Fitting a minibinder to a cupin domain

The chemical problem at this site on the Cupin type-2 domain-containing protein is its mixed character. Glycine-rich stretches and hydrophobic side chains lie alongside histidines, arginines and acidic residues, so a binder has to cover nonpolar surface without leaving buried polar groups short of partners.

The target sequence is: MEQESANFQFENGIEWEDLGGGVRRQIMGYNDDIMMVKVRFETGGVGAPHTHPHSQVTYVASGIFKFTTDGETQIVRAGDGVYMKPGVLHGCECLEAGVVIDTFTPLRKDFL

The starting minibinder, 68 residues long, is: QKPPEFSEENFQLFLEAMEKYNGVKLGKEEKELNKKFFKQHLKDFAPHKTAEEILAFIQKNPGKLFPQ

This is the structural model for those sequences.
């Protein structure tokens, strides 16, 4: 099977993958070159600090998060964006329950 | 069954595995975040008794462990 999603992703028709710790994910579209996911955090949920070779941009759709990337920590909220350069150590903590939209290039094969 | 409990020794093995997996030394803030994460995922890490076992677990399941 090729690494490619359908053209449309409807939130109510996709199960949330439970990642534990109050964190859930939906895959919102991809091919080999790009992937977008939606990640829902309950208050206190943690995105463990890690690295990956993918470029990543994150849009905060709702809630409040403390993001750390490249040694810099900032509070971000609905409407804000975060950039993670390839290989950078990054992580976050959810301060108020919400949703982020992550886009990666190339695709995150480990999510499939 | 009894829920797994936090172990400082097990947490230090986890930190060792994470530094190896990511190829970087973790700073104070990253270690604090990792402690919270570790406590939220005790079921995944408590069965492993060496850093090598934890590293292998992480390498098999990175998308399950790292939401982003």
């Amino acid at each position: 099977m090729e690494q490619e999603s359908a053209n449309f992703q409807f939130e109510n028709g996709i199960e949330w993958e439970d990642l534990g710790g109050g964190v859930r994910r939906q895959i919102m579209g991809y091919n080999d070159d790009i992937m977008m996911v939606k990640v829902r955090f309950e208050t206190g949920g943690v995105g463990a600090p890690h690295t990956h070779p993918h470029s990543q941009v994150t849009y905060v759709a709702s809630g409040i998060f403390k993001f750390t990337t490249d040694g810099e920590t900032q509070i971000v909220r609905a409407g804000d964006g975060v950039y993670m350069k390839p290989g950078v150590l990054h992580g976050c903590e959810c301060l108020e329950a919400g949703v982020v939209i992550d886009t990666f290039t190339p695709l995150r094969k480990d999510f499939l | 069954q009894k829920p797994p409990e936090f172990s400082e020794e097990n947490f230090q093995l986890f930190l060792e595995a994470m530094e190896k997996y990511n190829g970087v030394k973790l700073g104070k803030e990253e270690k604090e975040l990792n402690k919270k994460f570790f406590k939220q995922h005790l079921k995944d890490f408590a069965p492993h008794k060496t850093a090598e076992e934890i590293l292998a677990f992480i390498q098999k399941n990175p998308g399950k462990l790292f939401p982003q």

All structures and binding effects here are computed, and none has been checked by experiment. The starting binder meets the target through its first and second helices, the loop between them, a little of its third helix and its C-terminal tail. Every mutation is in the binder, and I label the residues it contacts as the target's. Each trial modifies the running best, initially the starting design, and only a predicted gain is carried forward.

Trial 1 combines P3E, L33F and Q68L. Pro3 has no lasting contact, second-helix Leu33 lies against target Val46, Pro49 and Gly91 through Glu93, and terminal Gln68 hydrogen-bonds to target Asp102. Predicted binding is weaker. Phe33 shifts toward target Lys66 and Thr68, and Leu68 cannot make the side-chain hydrogen bond, so either could be responsible.

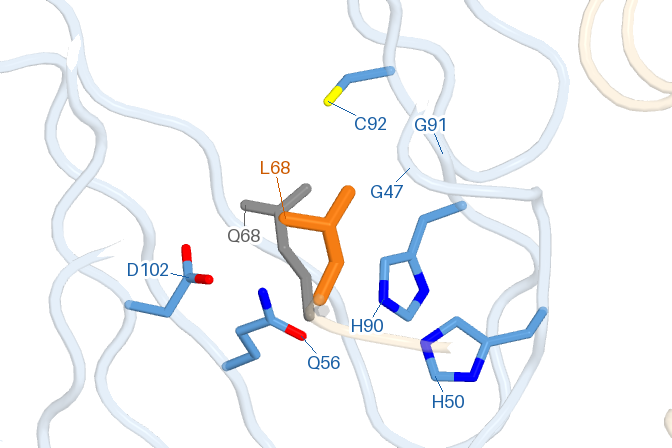
Q68L near target His50, Cys92 and Asp102, with the old side chain gray, the new one orange and target residues blue. In every panel, a dashed line is a polar contact in that particular model; the text counts only contacts that most of the models share.

Trial 2 makes N22F and F37L. First-helix Asn22 hydrogen-bonds to target Thr51, while second-helix Phe37 covers target Val46 and Ala48. The result is a predicted loss. Phe22 still touches the threonine but makes no hydrogen bonds, and Leu37 reaches only the alanine. Both polar pairing and nonpolar coverage seem to suffer.

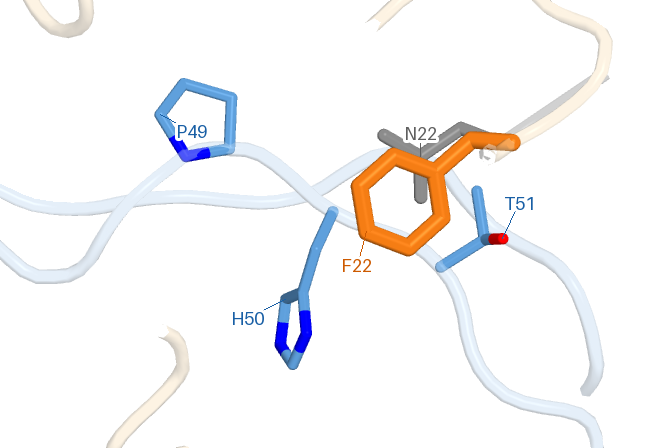
N22F beside target Pro49, His50 and Thr51.

Trial 3 pairs Q40T with P67W. Second-helix Gln40 hydrogen-bonds to the backbone of target Gly44. In the tail, Pro67 rests on target Leu19, Val23 and Gly47, with its backbone bonded to target Arg25. This variant is predicted to bind more weakly. Both hydrogen bonds disappear, probably because threonine is too short and tryptophan displaces the tail.

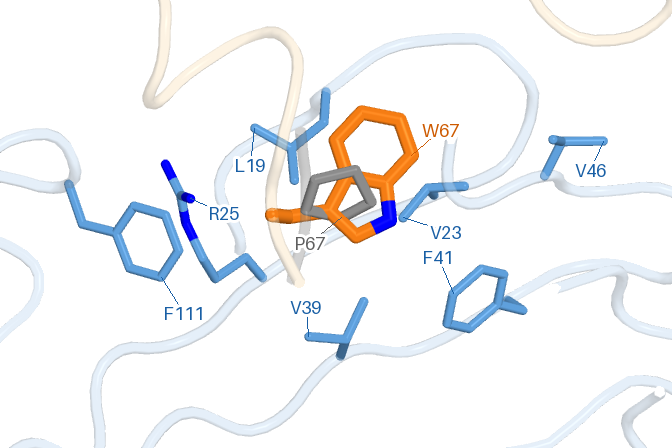
P67W among target Leu19, Val23, Arg25 and Val46.

Trial 4 introduces E29D, F37P and P62E. Second-helix Glu29 grazes target Lys66, Thr68 and Thr73, Phe37 covers target Val46 and Ala48, and third-helix Pro62 touches target Asp110. The predicted loss is large. No reliable bound arrangement emerges, so contacts cannot explain it. Proline could disrupt the second helix, and Glu62 could repel the aspartate.

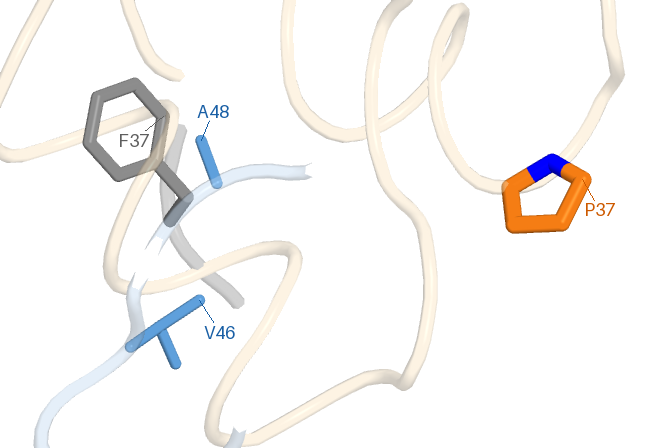
F37P laid onto the earlier design's pose, with target Val46 and Ala48.

Trial 5 tests M18Q, E30I and F66R. First-helix Met18 brushes target Ala48 and Pro49, second-helix Glu30 contacts target Pro49 and Leu89, and the tail's Phe66 sits against target Ala48 and His50. The set is computed to be strongly unfavorable. Gln18 gains a hydrogen bond and Ile30 keeps its packing. Arg66 forms a salt bridge with target Asp110, but leaves the alanine and approaches target Arg108, where repulsion may outweigh that pairing.

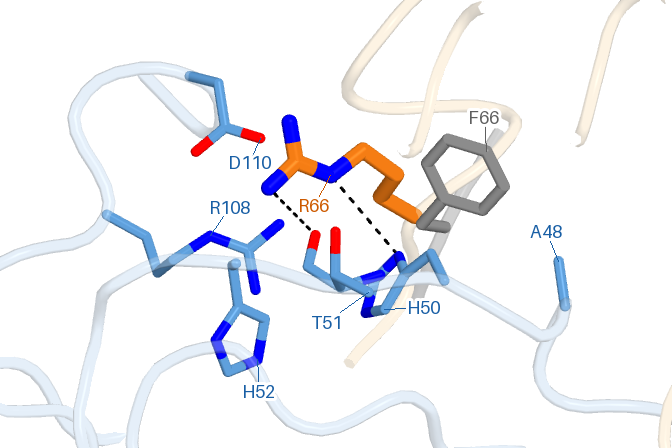
F66R with target Ala48, His50, Arg108 and Asp110.

Trial 6 reverses two charges with K36D and K64E. Second-helix Lys36 forms a salt bridge with target Glu93, and third-helix Lys64 skims target Glu17 and Leu19. Predicted binding is much weaker. The variant cannot be placed with confidence, though putting acids near two target glutamates is a plausible cause.

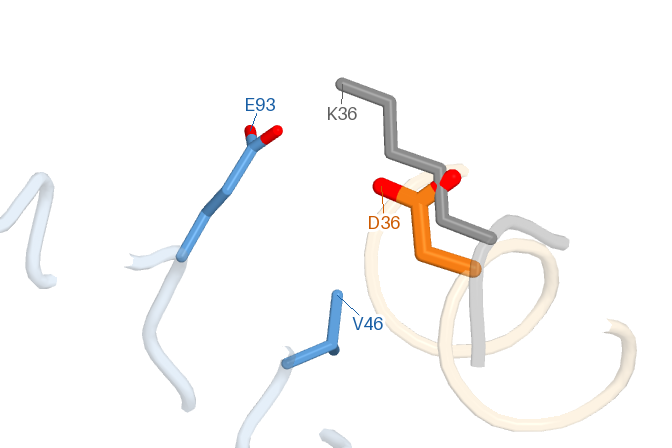
K36D laid onto the earlier design's pose, with target Val46 and Glu93.

Trial 7 brings together L33F, H41Y and Q68R. Leu33 occupies the patch around target Val46, second-helix His41 touches target Gly20, and Gln68 bonds to target Asp102. The predicted effect is strongly negative. The pose is too uncertain to read contacts from. All three side chains grow, so crowding is one possibility.

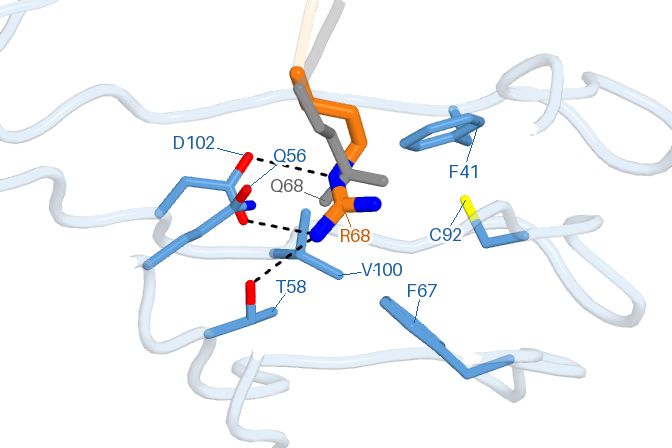
Q68R with target Phe41, Gln56, Phe67 and Asp102.

Trial 8 makes M18V, N22L and E29N. Met18 and Glu29 touch the target only lightly, whereas Asn22 hydrogen-bonds to target Thr51. A large predicted loss follows. Val18 has no steady partner, Asn29 stays peripheral, and Leu22 retains only target His50. Losing the hold on the threonine is the most visible candidate.

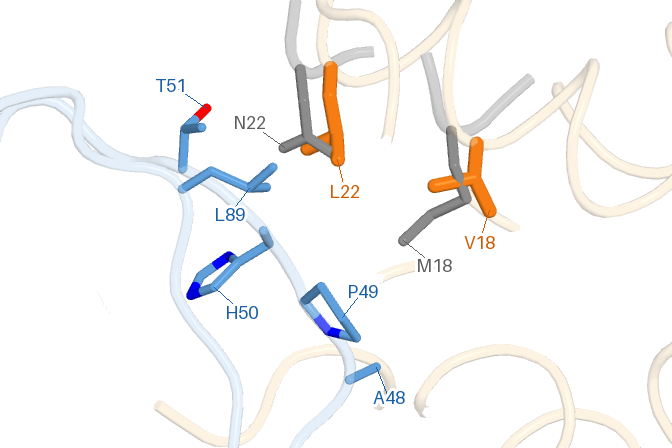
N22L and M18V near target Ala48, Pro49, His50 and Thr51.

Trial 9 combines M18A and F66D. Met18 lies at the fringe of target Ala48 and Pro49, and Phe66 covers target Ala48 and His50. The pair is computed to be unfavorable. Ala18 falls out of contact, while Asp66 hydrogen-bonds to target His50 and pairs with target Arg108. Those additions may not repay the lost ring packing and the like charge of nearby target Asp110.

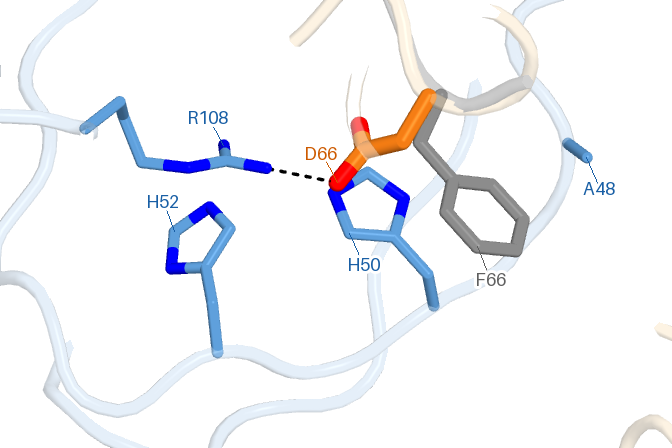
F66D beside target Ala48, His50, His52 and Arg108.

Trial 10 introduces E29Q, K64I and Q68M. Glu29 and Lys64 make glancing contacts, and Gln68 touches target Phe67 while bonding to target Asp102. Predicted binding is essentially unchanged, so the starting design stays. Gln29 hydrogen-bonds to target Thr73, Ile64 remains marginal, and Met68 settles against target Phe41, Phe67 and Cys92. The new contacts may offset the lost bond to the aspartate.

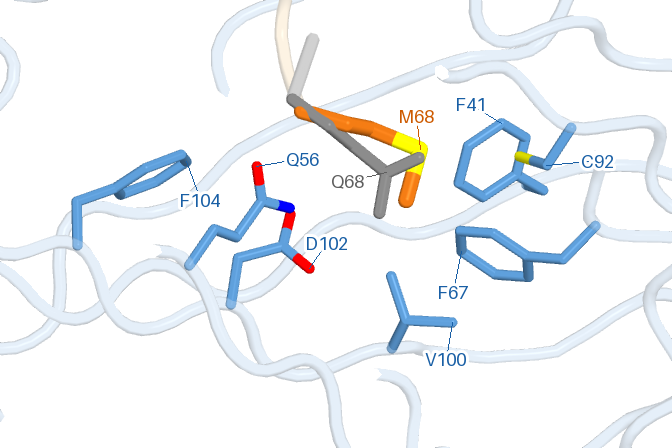
Q68M among target Phe41, Phe67, Cys92 and Asp102.

Trial 11 pairs L26R with F66Y. Leu26, in the loop after the first helix, leans on target Leu89, and Phe66 on target Ala48 and His50. The variant is predicted to bind far more weakly. Both replacements keep those contacts and add a hydrogen bond, but binder Asn22 loses part of its bonding to target Thr51. Arginine may distort the loop, although the contacts explain the size of the loss poorly.

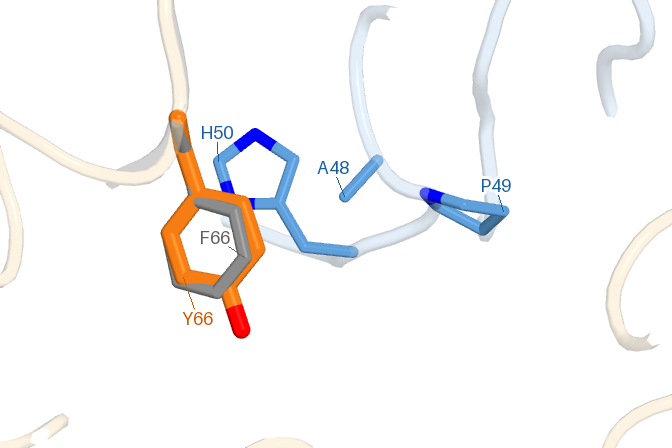
F66Y next to target Ala48, Pro49 and His50.

Trial 12 alters the second helix with N34L and F37A. Asn34 touches target Pro49, and Phe37 spans target Val46 and Ala48. The predicted effect is negative. Both new residues keep the same partners, but alanine presumably buries much less surface than the ring. Binder Asn22 also gives up some bonding to target Thr51.

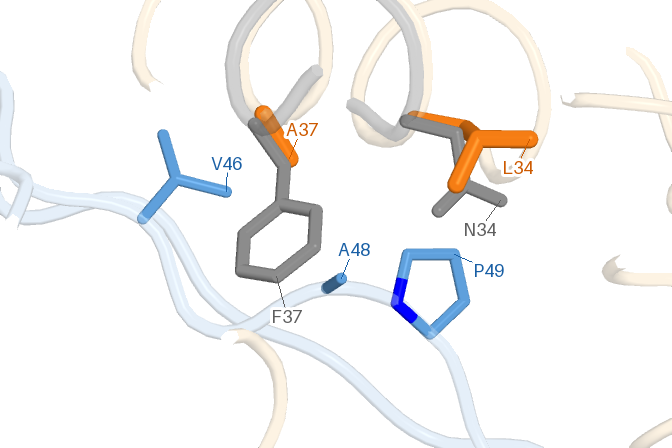
F37A and N34L with target Val46, Ala48 and Pro49.

Trial 13 tests N22S, L26F and P67A. Asn22 bonds to target Thr51, Leu26 contacts target Leu89, and Pro67 lies on target Leu19, Val23 and Gly47. Predicted binding is stronger, and all three mutations enter the running best. Ser22 and Ala67 keep only backbone hydrogen bonds, to target Thr51 and Arg25 respectively, while Phe26 stays on the leucine. Contacts with target Asp110 fade too, so the gain has no obvious source among the contacts. Perhaps the ring covers more surface, or the small residues let the backbone settle.

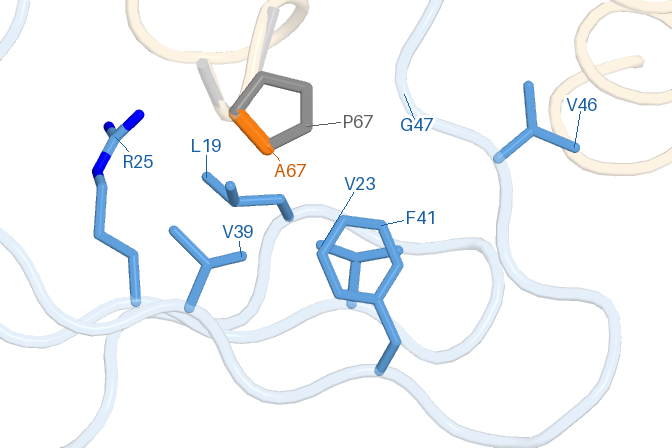
P67A near target Leu19, Val23, Arg25 and Gly47.

Trial 14 applies E30R, Q40H and A67L to this new running best. Glu30 contacts target Pro49 and Leu89, Gln40 bonds to target Gly44, and Ala67 to target Arg25. The combination is computed to be highly unfavorable. Arg30 keeps its partners, but His40 loses the hydrogen bond. Leu67 gains nonpolar contacts while both it and binder Phe66 let go of the arginine, suggesting that bulk here pulls the tail out of place.

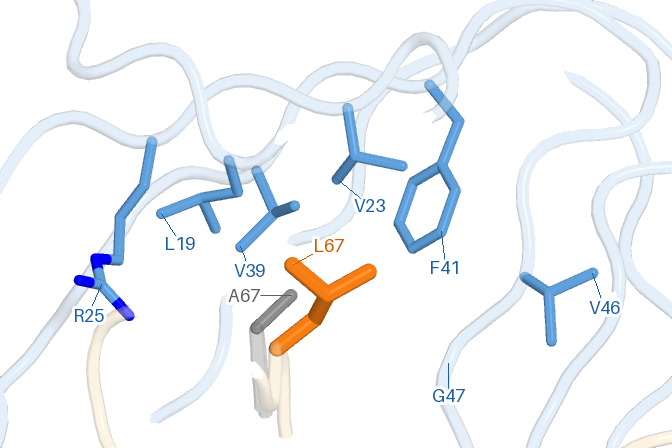
A67L among target Leu19, Val23, Arg25 and Phe41.

Trial 15 makes K25L, F66W and Q68F. Loop residue Lys25 grazes target Leu89, Phe66 covers target Ala48 and His50, and Gln68 bonds to target Asp102. The outcome is a predicted loss. Leu25 and Trp66 keep the old contacts. Phe68 gains packing around target His90 but drops the bonds to target His52 and Asp102, and binder Ala67 releases target Arg25. The added packing probably fails to replace those bonds.

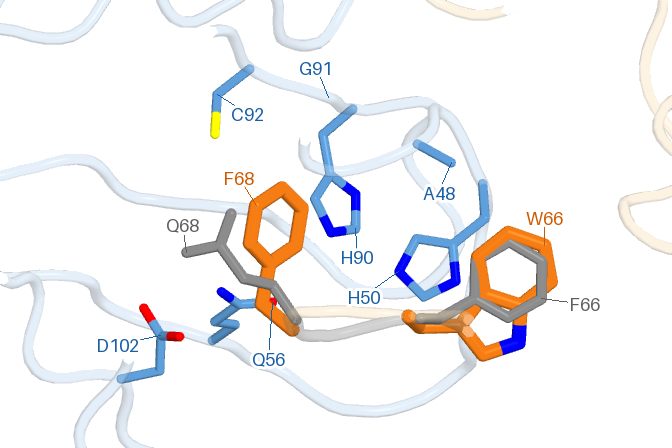
Q68F and F66W with target Ala48, His50, His90 and Asp102.

Trial 16 combines Q40T and F66H. Gln40 reaches target Gly21 and Gly44, while Phe66 rests on target Ala48 and His50. Predicted binding is far weaker. Thr40 hardly reaches the target, and His66 leaves the alanine while gaining a hydrogen bond to target Arg108. Shorter reach at one position and less nonpolar packing at the other may both contribute.

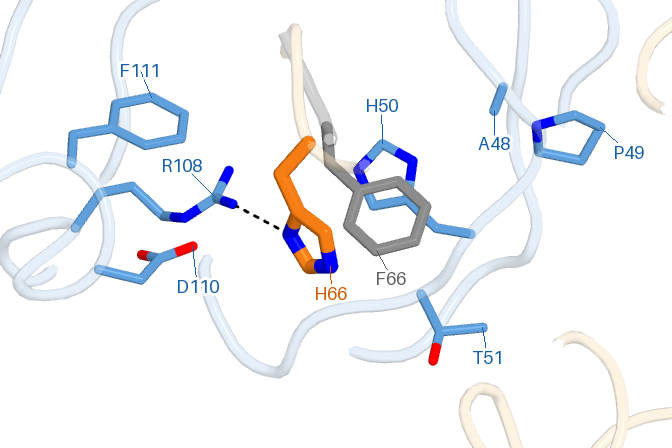
F66H beside target Ala48, His50 and Arg108.

Trial 17 pairs N34A with P62K. Asn34 touches target Pro49, and Pro62 now only brushes target Asp110. The variant is predicted to bind more tightly and becomes the running best. Ala34 stays on the target proline, joined by binder Met18 and Phe26, while Lys62 lies against the aspartate. Alanine may allow a closer approach and steady the helix, and lysine offers a complementary charge, though no salt bridge appears. Neither can be credited alone.

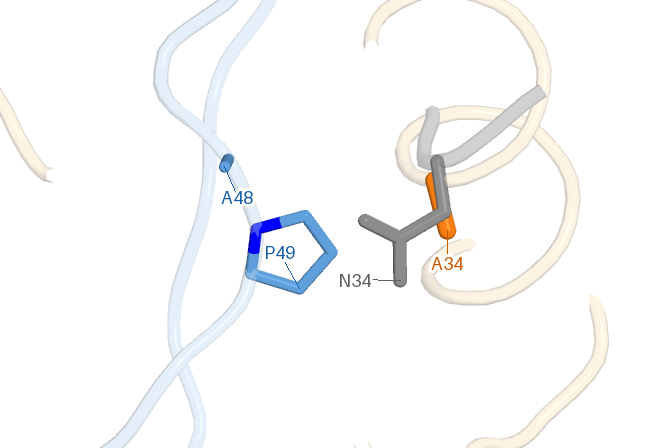
N34A next to target Ala48 and Pro49.

Trial 18 introduces M18D, L33F and F66W. Met18 now contacts target Pro49, Leu33 fills the patch including target Val46, and Phe66 covers target Ala48 and His50 with its backbone bonded to target Arg25. There is a large predicted loss. Asp18 disengages, Phe33 again moves off the valine, and Trp66 loses the backbone bond. Binder Ser22 also releases target Thr51, so the larger rings may be shifting the whole interface.

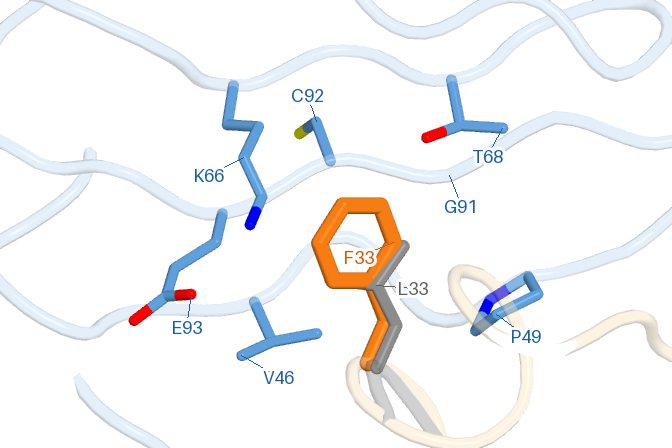
L33F among target Val46, Pro49, Lys66, Thr68 and Glu93.

Trial 19 tests S22R, V24T and K25R. The backbone of Ser22 bonds to target Thr51, and loop residue Val24 rests on target Leu89, which Lys25 only skims. The predicted effect is sharply negative. The loop replacements keep those contacts, but Arg22 touches the threonine without bonding. Binder Met18 and Ala67 also lose their partners, possibly because a long side chain at position 22 changes how the binder sits.

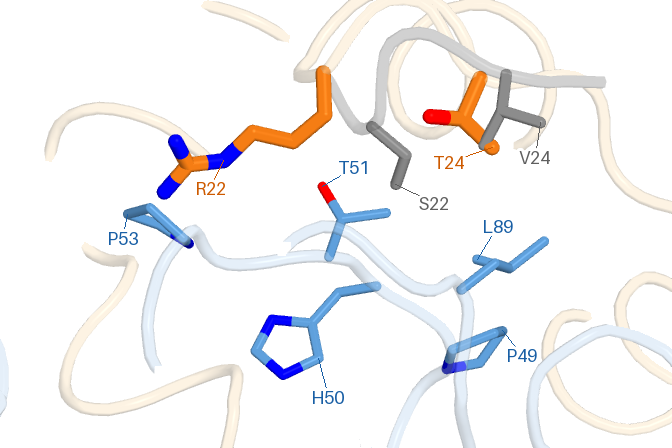
S22R and V24T near target Pro49, His50, Thr51 and Leu89.

The best design overall comes from trial 17 and carries N22S, L26F, N34A, P62K and P67A. It is predicted to bind much more tightly than the start, with a confidently modelled interface.

Its sequence is: QKPPEFSEENFQLFLEAMEKYSGVKFGKEEKELAKKFFKQHLKDFAPHKTAEEILAFIQKNKGKLFAQ

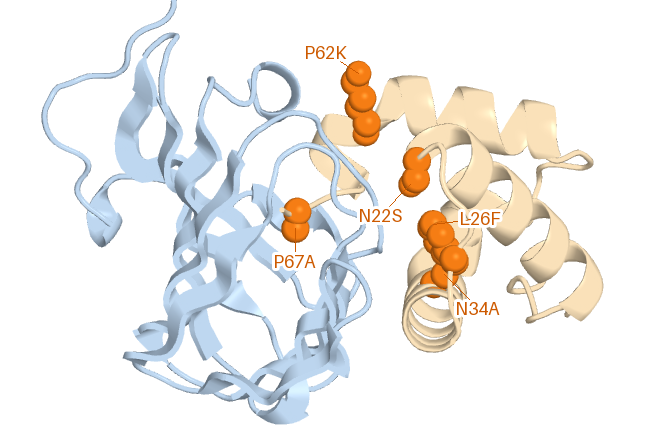
The whole final complex, with the target pale blue, the binder pale orange and side chains that differ from the start as orange spheres.

The predictions favor a binder that fits closely around target Val46, Ala48, Pro49, His50 and Leu89. Binder Met18, Val24, Phe26, Leu33, Ala34, Phe37 and Phe66 supply that mostly nonpolar cover, helped by Glu30. Leucine appears to suit position 33 better than a ring, and every variant replacing Phe37 or Phe66 is predicted to bind more weakly. Because mutations always come in groups, these individual preferences remain inferences.

Around that core, the predictions favor small residues at binder positions 22 and 67, with backbone hydrogen bonds to target Thr51 and Arg25 intact. Binder Gln40 has the reach to bond to target Gly44, and Gln68 ties the tail to target Asp102, although methionine there seems tolerated. The favored charges are complementary, with binder Lys36 at target Glu93, Glu29 at target Lys66 and Lys62 near target Asp110. The predictions argue against bulk at positions 22 and 67, proline within the second helix, acids facing the target's acids, and giving up the phenyl ring at position 66 for an extra polar contact.